# Changing a minibinder against a Streptomyces ATP-binding protein

The target is an ATP-binding protein from Streptomyces.

Target sequence: MQTSFEIARRAQGEEIPLRDALRVGATRRIARAYLSFHRLPSLAFPVSLILSELVTNAIQHSGGTEVTVTMQHEDDLLYAGVTSDVPGNLTFRETSEDAENGRGLLLVMVTVSGLDGTWGVSDDQRTVWCLLPTEGGAQ

Starting binder sequence: MDYIIEEEFPGSADAQVNVTIDGHRFTLVLVPLDPDSFEVVLFTKEADEKILKKYEDEFLDALSKATGISKEELRERAVRVRLFQ

In silico complex, binder last:
């Protein structure tokens, strides 16, 4: 599954338009439906959390105008990723300097680790992604 | 109409329904685009757009029962339909 939406180009410190804020909720609904359809209900809450933080980060900090959400389930692995049309200003390696932004990204890292998953940033720094095992239940 | 609602969520804010029609399993979700319109997102094993036209009434009926939104309002406000696997 892959879905894209436009976001308003913003200067730092400007408030997020209502339309763009609604995209976070839309992403949660679509992700929950995807996981329900693919018989992965135990991942619905943690994946919704991960994608909410990643989409919020892309809207707030990428400086771009387009965000793409990708989900794929193959070979007992769930891929979830968020791509911006420009490189992000923050990476998961830049933690703790901004407590509120750092808290969101830290929450993603902890959540992925708690599911025995991995996460990363693409070489072009446009995609933040995770891979989660789907073998059923907590390990 | 021959369908089974497998999962319902309380309240009108939860606009997801799992349905089986003619042995085909679907997950449907209403996604607000703005205050006045929705997108309908469907998941199915075989993503053939002919399925949308074939089962349109069944999809609208299942969504209407789950959300409390009339089929007429759904037709008017659902401005986009997307199909995924």
């Amino acid at each position: 599954m892959q879905t894209s939406f436009e976001i308003a180009r913003r200067a730092q410190g400007e408030e997020i338009p209502l339309r763009d804020a609604l995209r976070v909720g839309a992403t949660r609904r679509i992700a929950r439906a995807y996981l329900s359809f693919h018989r992965l209900p135990s991942l619905a809450f943690p994946v919704s959390l991960i994608l909410s933080e990643l989409v919020t980060n892309a809207i707030q900090h990428s400086g771009g105008t387009e965000v793409t959400v990708t989900m794929q389930h193959e070979d007992d692995l769930l891929y979830a990723g968020v791509t911006s049309d420009v490189p992000g200003n923050l990476t998961f390696r830049e933690t703790s300097e901004d407590a509120e932004n750092g808290r969101g990204l830290l929450l993603v890292m902890v959540t992925v680790s708690g599911l025995d998953g991995t996460w990363g940033v693409s070489d072009d720094q446009r995609t933040v992604w995770c891979l989660l095992p789907t073998e059923g239940g907590a390990q | 109409m021959d369908y089974i609602i497998e999962e319902e969520f309380p309240g009108s804010a939860d606009a997801q329904v799992n349905v089986t029609i003619d042995g085909h399993r679907f997950t449907l979700v209403l996604v607000p685009l703005d205050p006045d319109s929705f997108e309908v997102v469907l998941f199915t094993k075989e993503a053939d757009e002919k399925i949308l036209k074939k089962y349109e009434d069944e999809f609208l009926d299942a969504l209407s029962k789950a959300t409390g939104i009339s089929k007429e309002e759904l037709r008017e406000r659902a401005v986009r339909v997307r199909l995924f696997q």

All structures and binding effects described here are computed, not measured.

## R25F

Binder R25, on the third strand, packs against target F37, hydrogen-bonds to its backbone and lies against the like-charged target R39. Changing it to phenylalanine is predicted to leave binding about the same. The ring still rests on F37, and relief from charge repulsion may offset the lost hydrogen bond. The starting design remains the current lead.

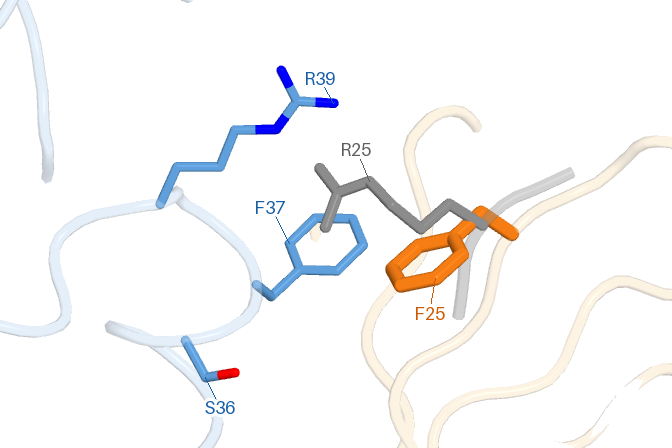
R25F beside target S36, F37 and R39, with the old side chain in gray, the new one in orange and target residues in blue. Each close-up shows one of several predicted models, with close polar atoms joined by dashes; the text goes by what most predictions agree on, which may be fewer bonds.

## F9L

On the binder's first strand, F9 only grazes target R32. The leucine mutant is predicted to bind much as before and is not kept. L9 makes no lasting target contact, suggesting that the ring contributes little here.

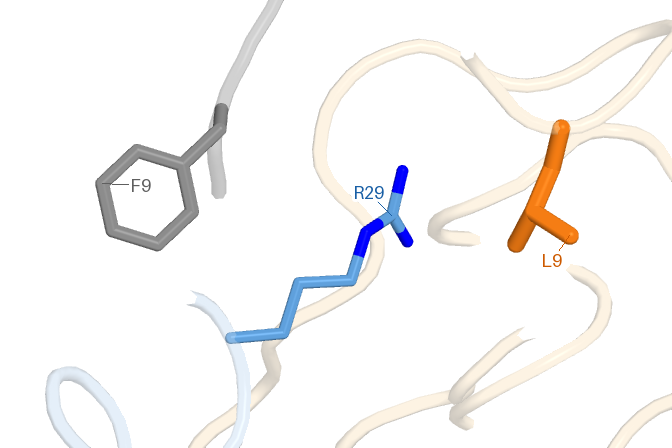
F9L near target R29, with the old binder superimposed on the new pose.

## D14W and V29L

Binder loop residue D14 has no stable target contact, while V29, on the third strand, lies against target R29 and A33. Together, D14W and V29L are predicted to weaken binding, and both are dropped.

Both new side chains meet target R29, and L29 trades target A33 for I30. Binder E6 and E8 gain salt bridges to R29, but binder V31 and P32 lose packing. The added bulk may shift the fit, though neither change can be blamed individually.

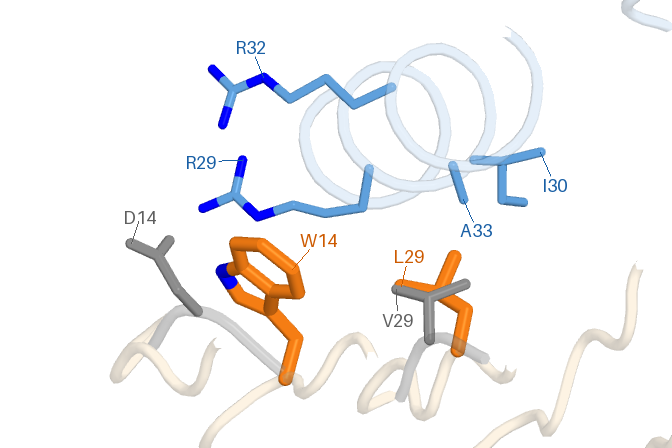
V29L and D14W with target R29, I30, R32 and A33.

## A13G

Binder A13, in a loop, hydrogen-bonds through its backbone to target R29. Glycine has little predicted effect on binding and is not adopted. The contact disappears, perhaps because the loop is more flexible, so this bond seems dispensable.

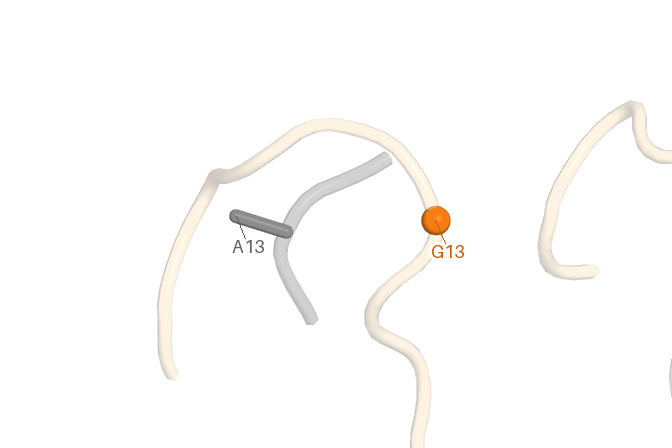
A13G with the old binder superimposed on the new pose and no target residue near enough to draw.

## E39D

E39, on the binder's fourth strand, brushes target I30. With aspartate, predicted binding is essentially unchanged, and the current lead stays. The shorter acid has no steady partner, but a charged group probably offers little to an isoleucine anyway.

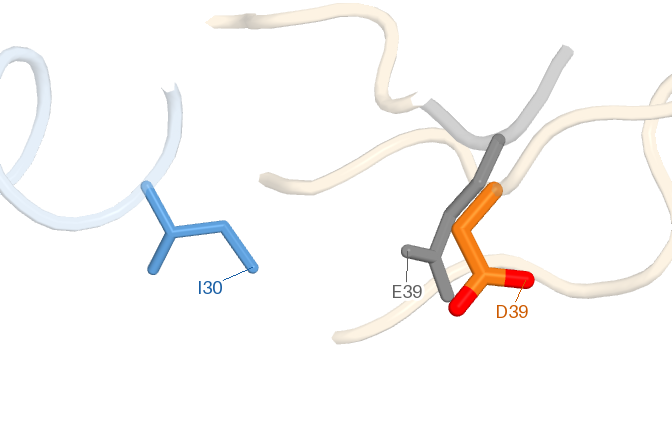
E39D beside target I30.

## R82Q

Binder R82, on the fifth strand, lies against target T3 and hydrogen-bonds to it and to the backbone of target Q2. Glutamine is predicted to strengthen binding, and this mutant becomes the current lead.

Q82 retains only the hydrogen bond to T3. Elsewhere, binder R80 bonds to the backbone of target S4, while binder L33 packs against target R23 and binder E39 forms a salt bridge with it. A smaller, neutral side chain may let the binder settle better along the target's N-terminal strand.

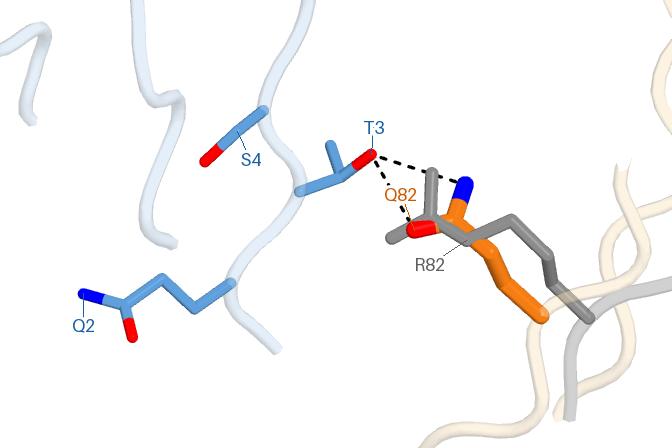
R82Q with target Q2, T3 and S4.

## T44S

Binder T44, on the fourth strand, has only marginal contact with target F37. Serine is predicted to make little difference to binding and is not carried forward. It skims F37 in the same way, so the threonine methyl group appears unnecessary.

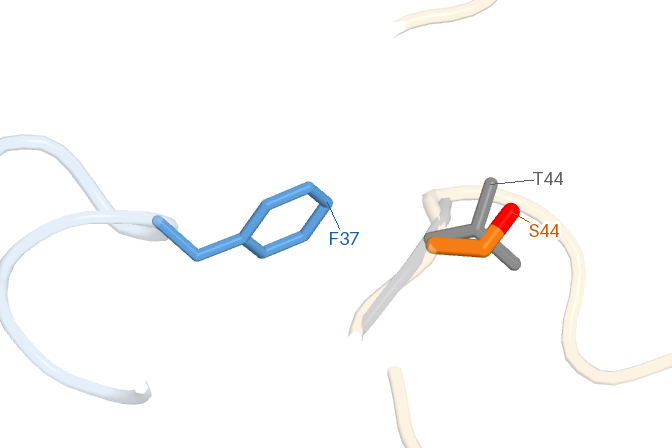
T44S near target F37.

## R25M

Binder R25 still packs on target F37 and bonds to its backbone, close to target R39. The methionine mutant is predicted to bind comparably, so arginine stays. M25 hardly reaches F37. As with phenylalanine, removing an unfavorable charge may compensate for lost contact.

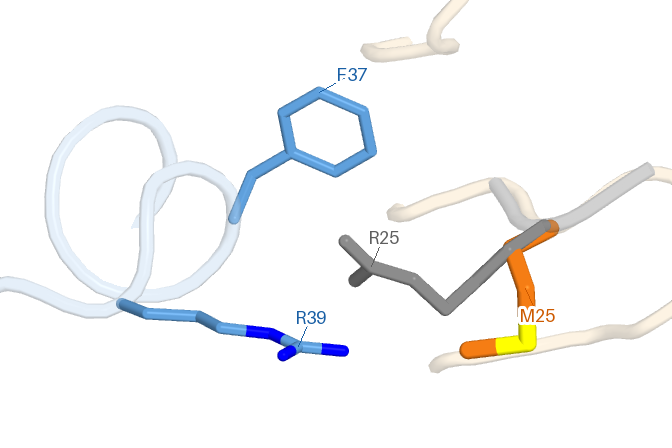
R25M with target F37 and R39.

## V31T and Q85N

Binder V31, on the third strand, packs against target A26 and I30, and the terminal Q85 makes a backbone hydrogen bond with target H38. The pair V31T and Q85N is predicted to improve binding, and both enter the current lead.

T31 keeps the A26 contact, while N85 only skirts target Y34, F37 and H38. Binder E6 and E8 gain salt bridges with target R32 and R29, respectively, and binder F9 meets target L22. Threonine preserves valine's branched shape and adds a hydroxyl, which may suit the nearby target R29, but the two changes cannot be credited separately.

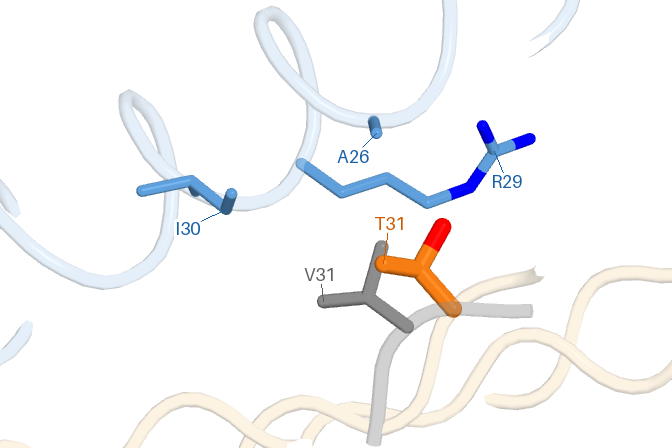
V31T with target A26, R29 and I30.

## T44L

Binder T44 remains at the fringe of target F37. Leucine is predicted to impair binding severely and is discarded. L44 gains no packing, and the new contacts of binder E6, E8 and F9 vanish. The local contacts do not explain so large an effect. Since serine is tolerated, the site may need a small or polar residue to maintain the binder's shape.

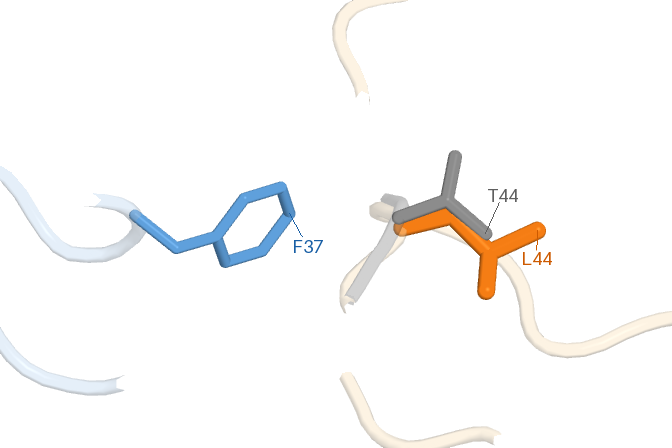
T44L near target F37.

## L33P and V41A

Binder L33, on the third strand, lightly touches target R19, L22 and R23, while V41, on the fourth, packs against target I30. Combining L33P with V41A is predicted to weaken binding greatly, and neither is kept.

P33 remains peripheral, A41 scarcely reaches I30, and binder P32 loses target L22. Proline removes a backbone NH and may distort the strand, while alanine may leave a hydrophobic gap. Either or both could be responsible.

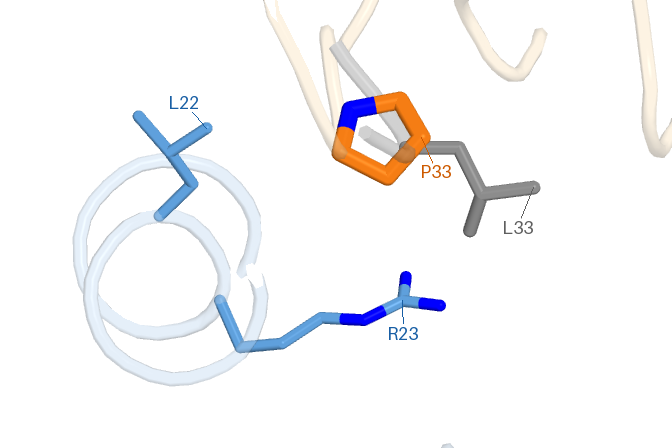
L33P with target L22 and R23.

## T44S with T31 and N85 present

Binder T44 still only grazes target F37. In this background too, serine leaves predicted binding about level, and threonine is retained. The faint contact persists, consistent with a site that accepts small hydroxyl-bearing residues.

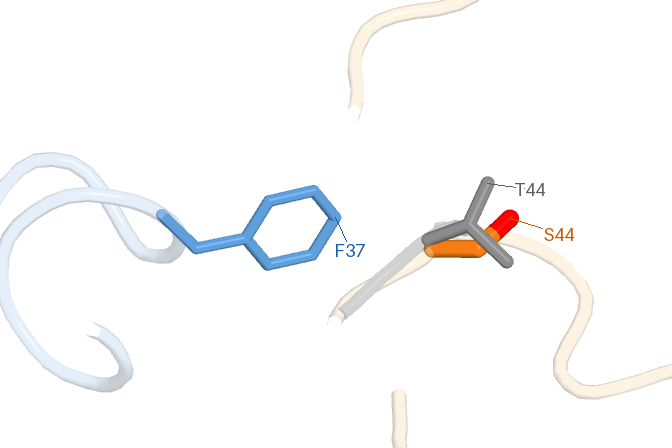
T44S and target F37 in the binder carrying T31 and N85.

## K45L

Binder K45, in the loop after the fourth strand, sits at the edge of target F37. No appreciable change in binding is predicted for leucine, so the current lead stands. L45 does pack against the ring, but extra contact at this rim apparently adds little.

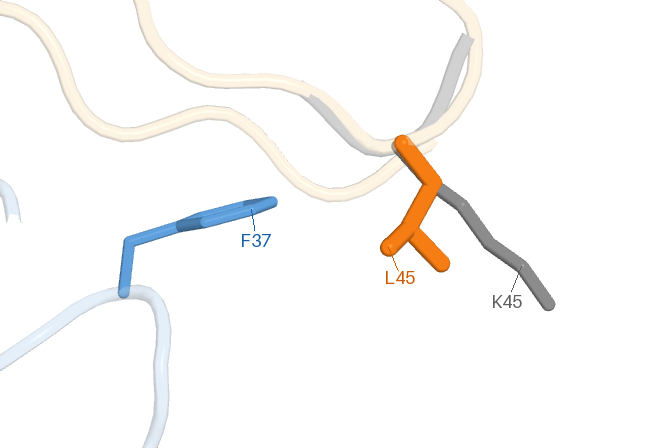
K45L beside target F37.

## E39M

Binder E39 now forms a salt bridge with target R23. Methionine is predicted to strengthen binding, making this mutant the current lead.

M39 packs against target F5 and I30. Binder L33 also reaches F5 and makes a backbone hydrogen bond with R23, and binder D34 meets target R19. A flexible, nonpolar chain probably fits between F5 and I30 better than either acid. The gain comes despite losing the R23 salt bridge and the contacts of binder E6, E8 and F9, so their loss alone is unlikely to explain T44L.

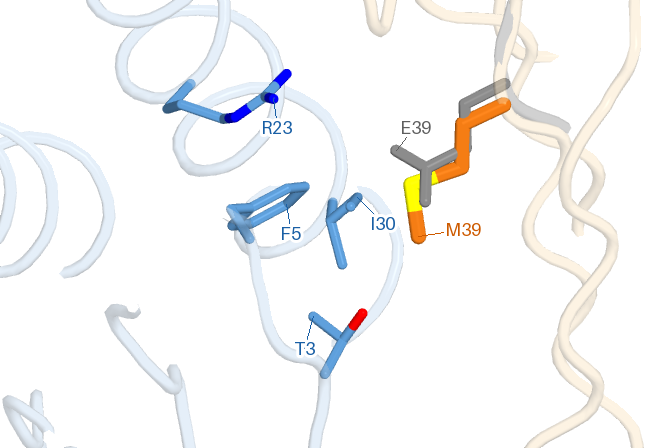
E39M with target T3, F5, R23 and I30.

## F84A

Binder F84, on the fifth strand, rests against target M1 and Q2. The alanine mutant is predicted to bind about equally well and is not adopted. A84 still touches M1, and binder Q82 gains a hydrogen bond to the Q2 backbone, which may help replace the ring's contribution.

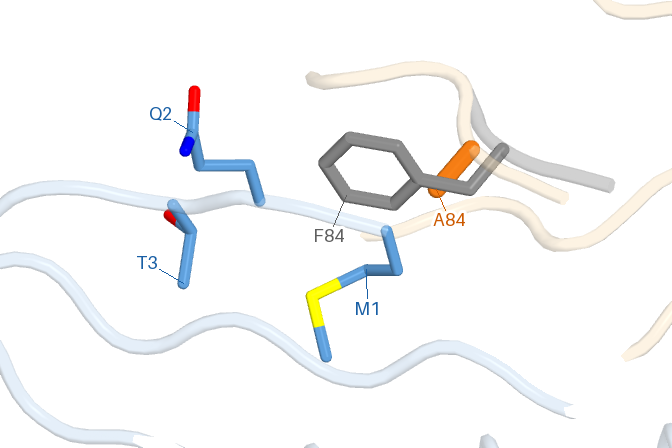
F84A with target M1, Q2 and T3.

## L33R

Binder L33 packs against target F5 and hydrogen-bonds through its backbone to target R23. Arginine is predicted to impair binding, so leucine stays. The backbone bond survives, but the F5 packing is lost, as is the contact of binder P32 with target L22. The likely cost is exchanging hydrophobic contact for a positive charge near R23.

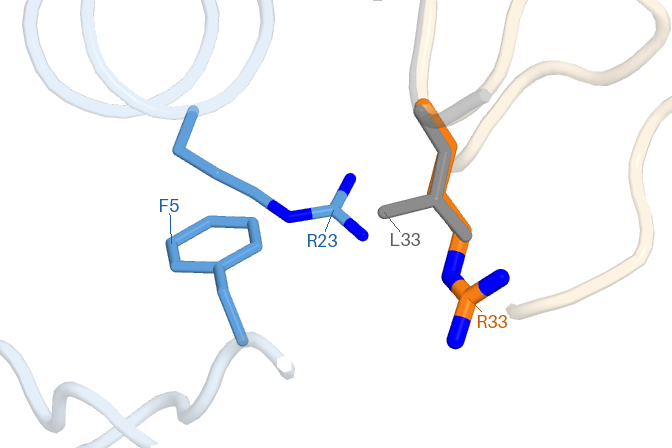
L33R with target F5 and R23.

## T27I

Binder T27, on the third strand, lies against target A33 and F37. Isoleucine leaves predicted binding largely unaltered and is not kept. I27 holds on to F37 and swaps A33 for target S36, apparently an even trade.

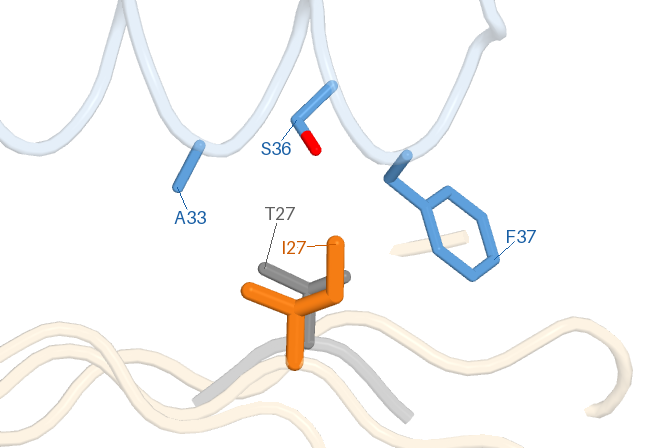
T27I with target A33, S36 and F37.

## The resulting design

The best design carries R82Q, V31T, Q85N and E39M. It is predicted to bind far better than the starting design, with a confidently modelled interface.

Final binder sequence: MDYIIEEEFPGSADAQVNVTIDGHRFTLVLTPLDPDSFMVVLFTKEADEKILKKYEDEFLDALSKATGISKEELRERAVRVQLFN

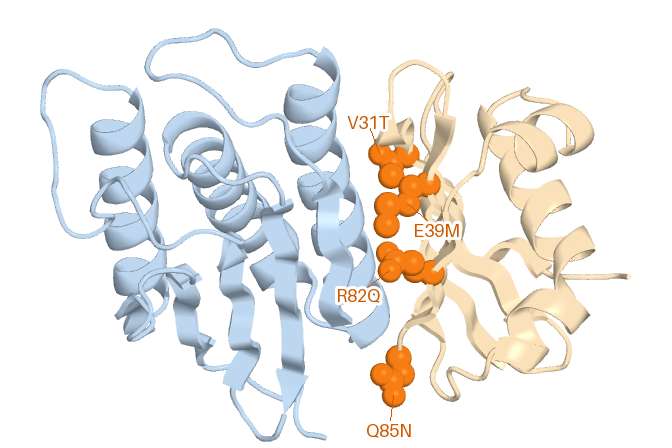
The final complex, with the target in pale blue, the binder in pale orange and side chains that differ from the start as orange spheres.

## What this target wants

The predictions favor a binder sheet that covers the target's helical face from L18 to H38 and its N-terminal strand. Nonpolar side chains suit the center: binder M39 and L33 meet target F5, binder M39 and V41 meet target I30, and binder F43 covers target M1, A33, Y34 and F37. F43 is never varied, so its importance is inferred from contacts alone.

Polar contacts surround this patch. At binder position 82, neutral glutamine is favored over arginine, bonding to target T3 while binder R80 holds the target S4 backbone. In the final model, binder T31 and D14 engage target R29, binder D34 pairs with target R23, and the binder N85 backbone bonds to target H38. Binder positions 9, 13, 25, 27, 45 and 84 tolerate the changes tried.

The predictions argue against arginine at binder position 33, leucine at 44, and the pairs D14W with V29L and L33P with V41A. At binder position 39, they favor methionine packing on target F5 and I30 over an acid, even one that makes a salt bridge.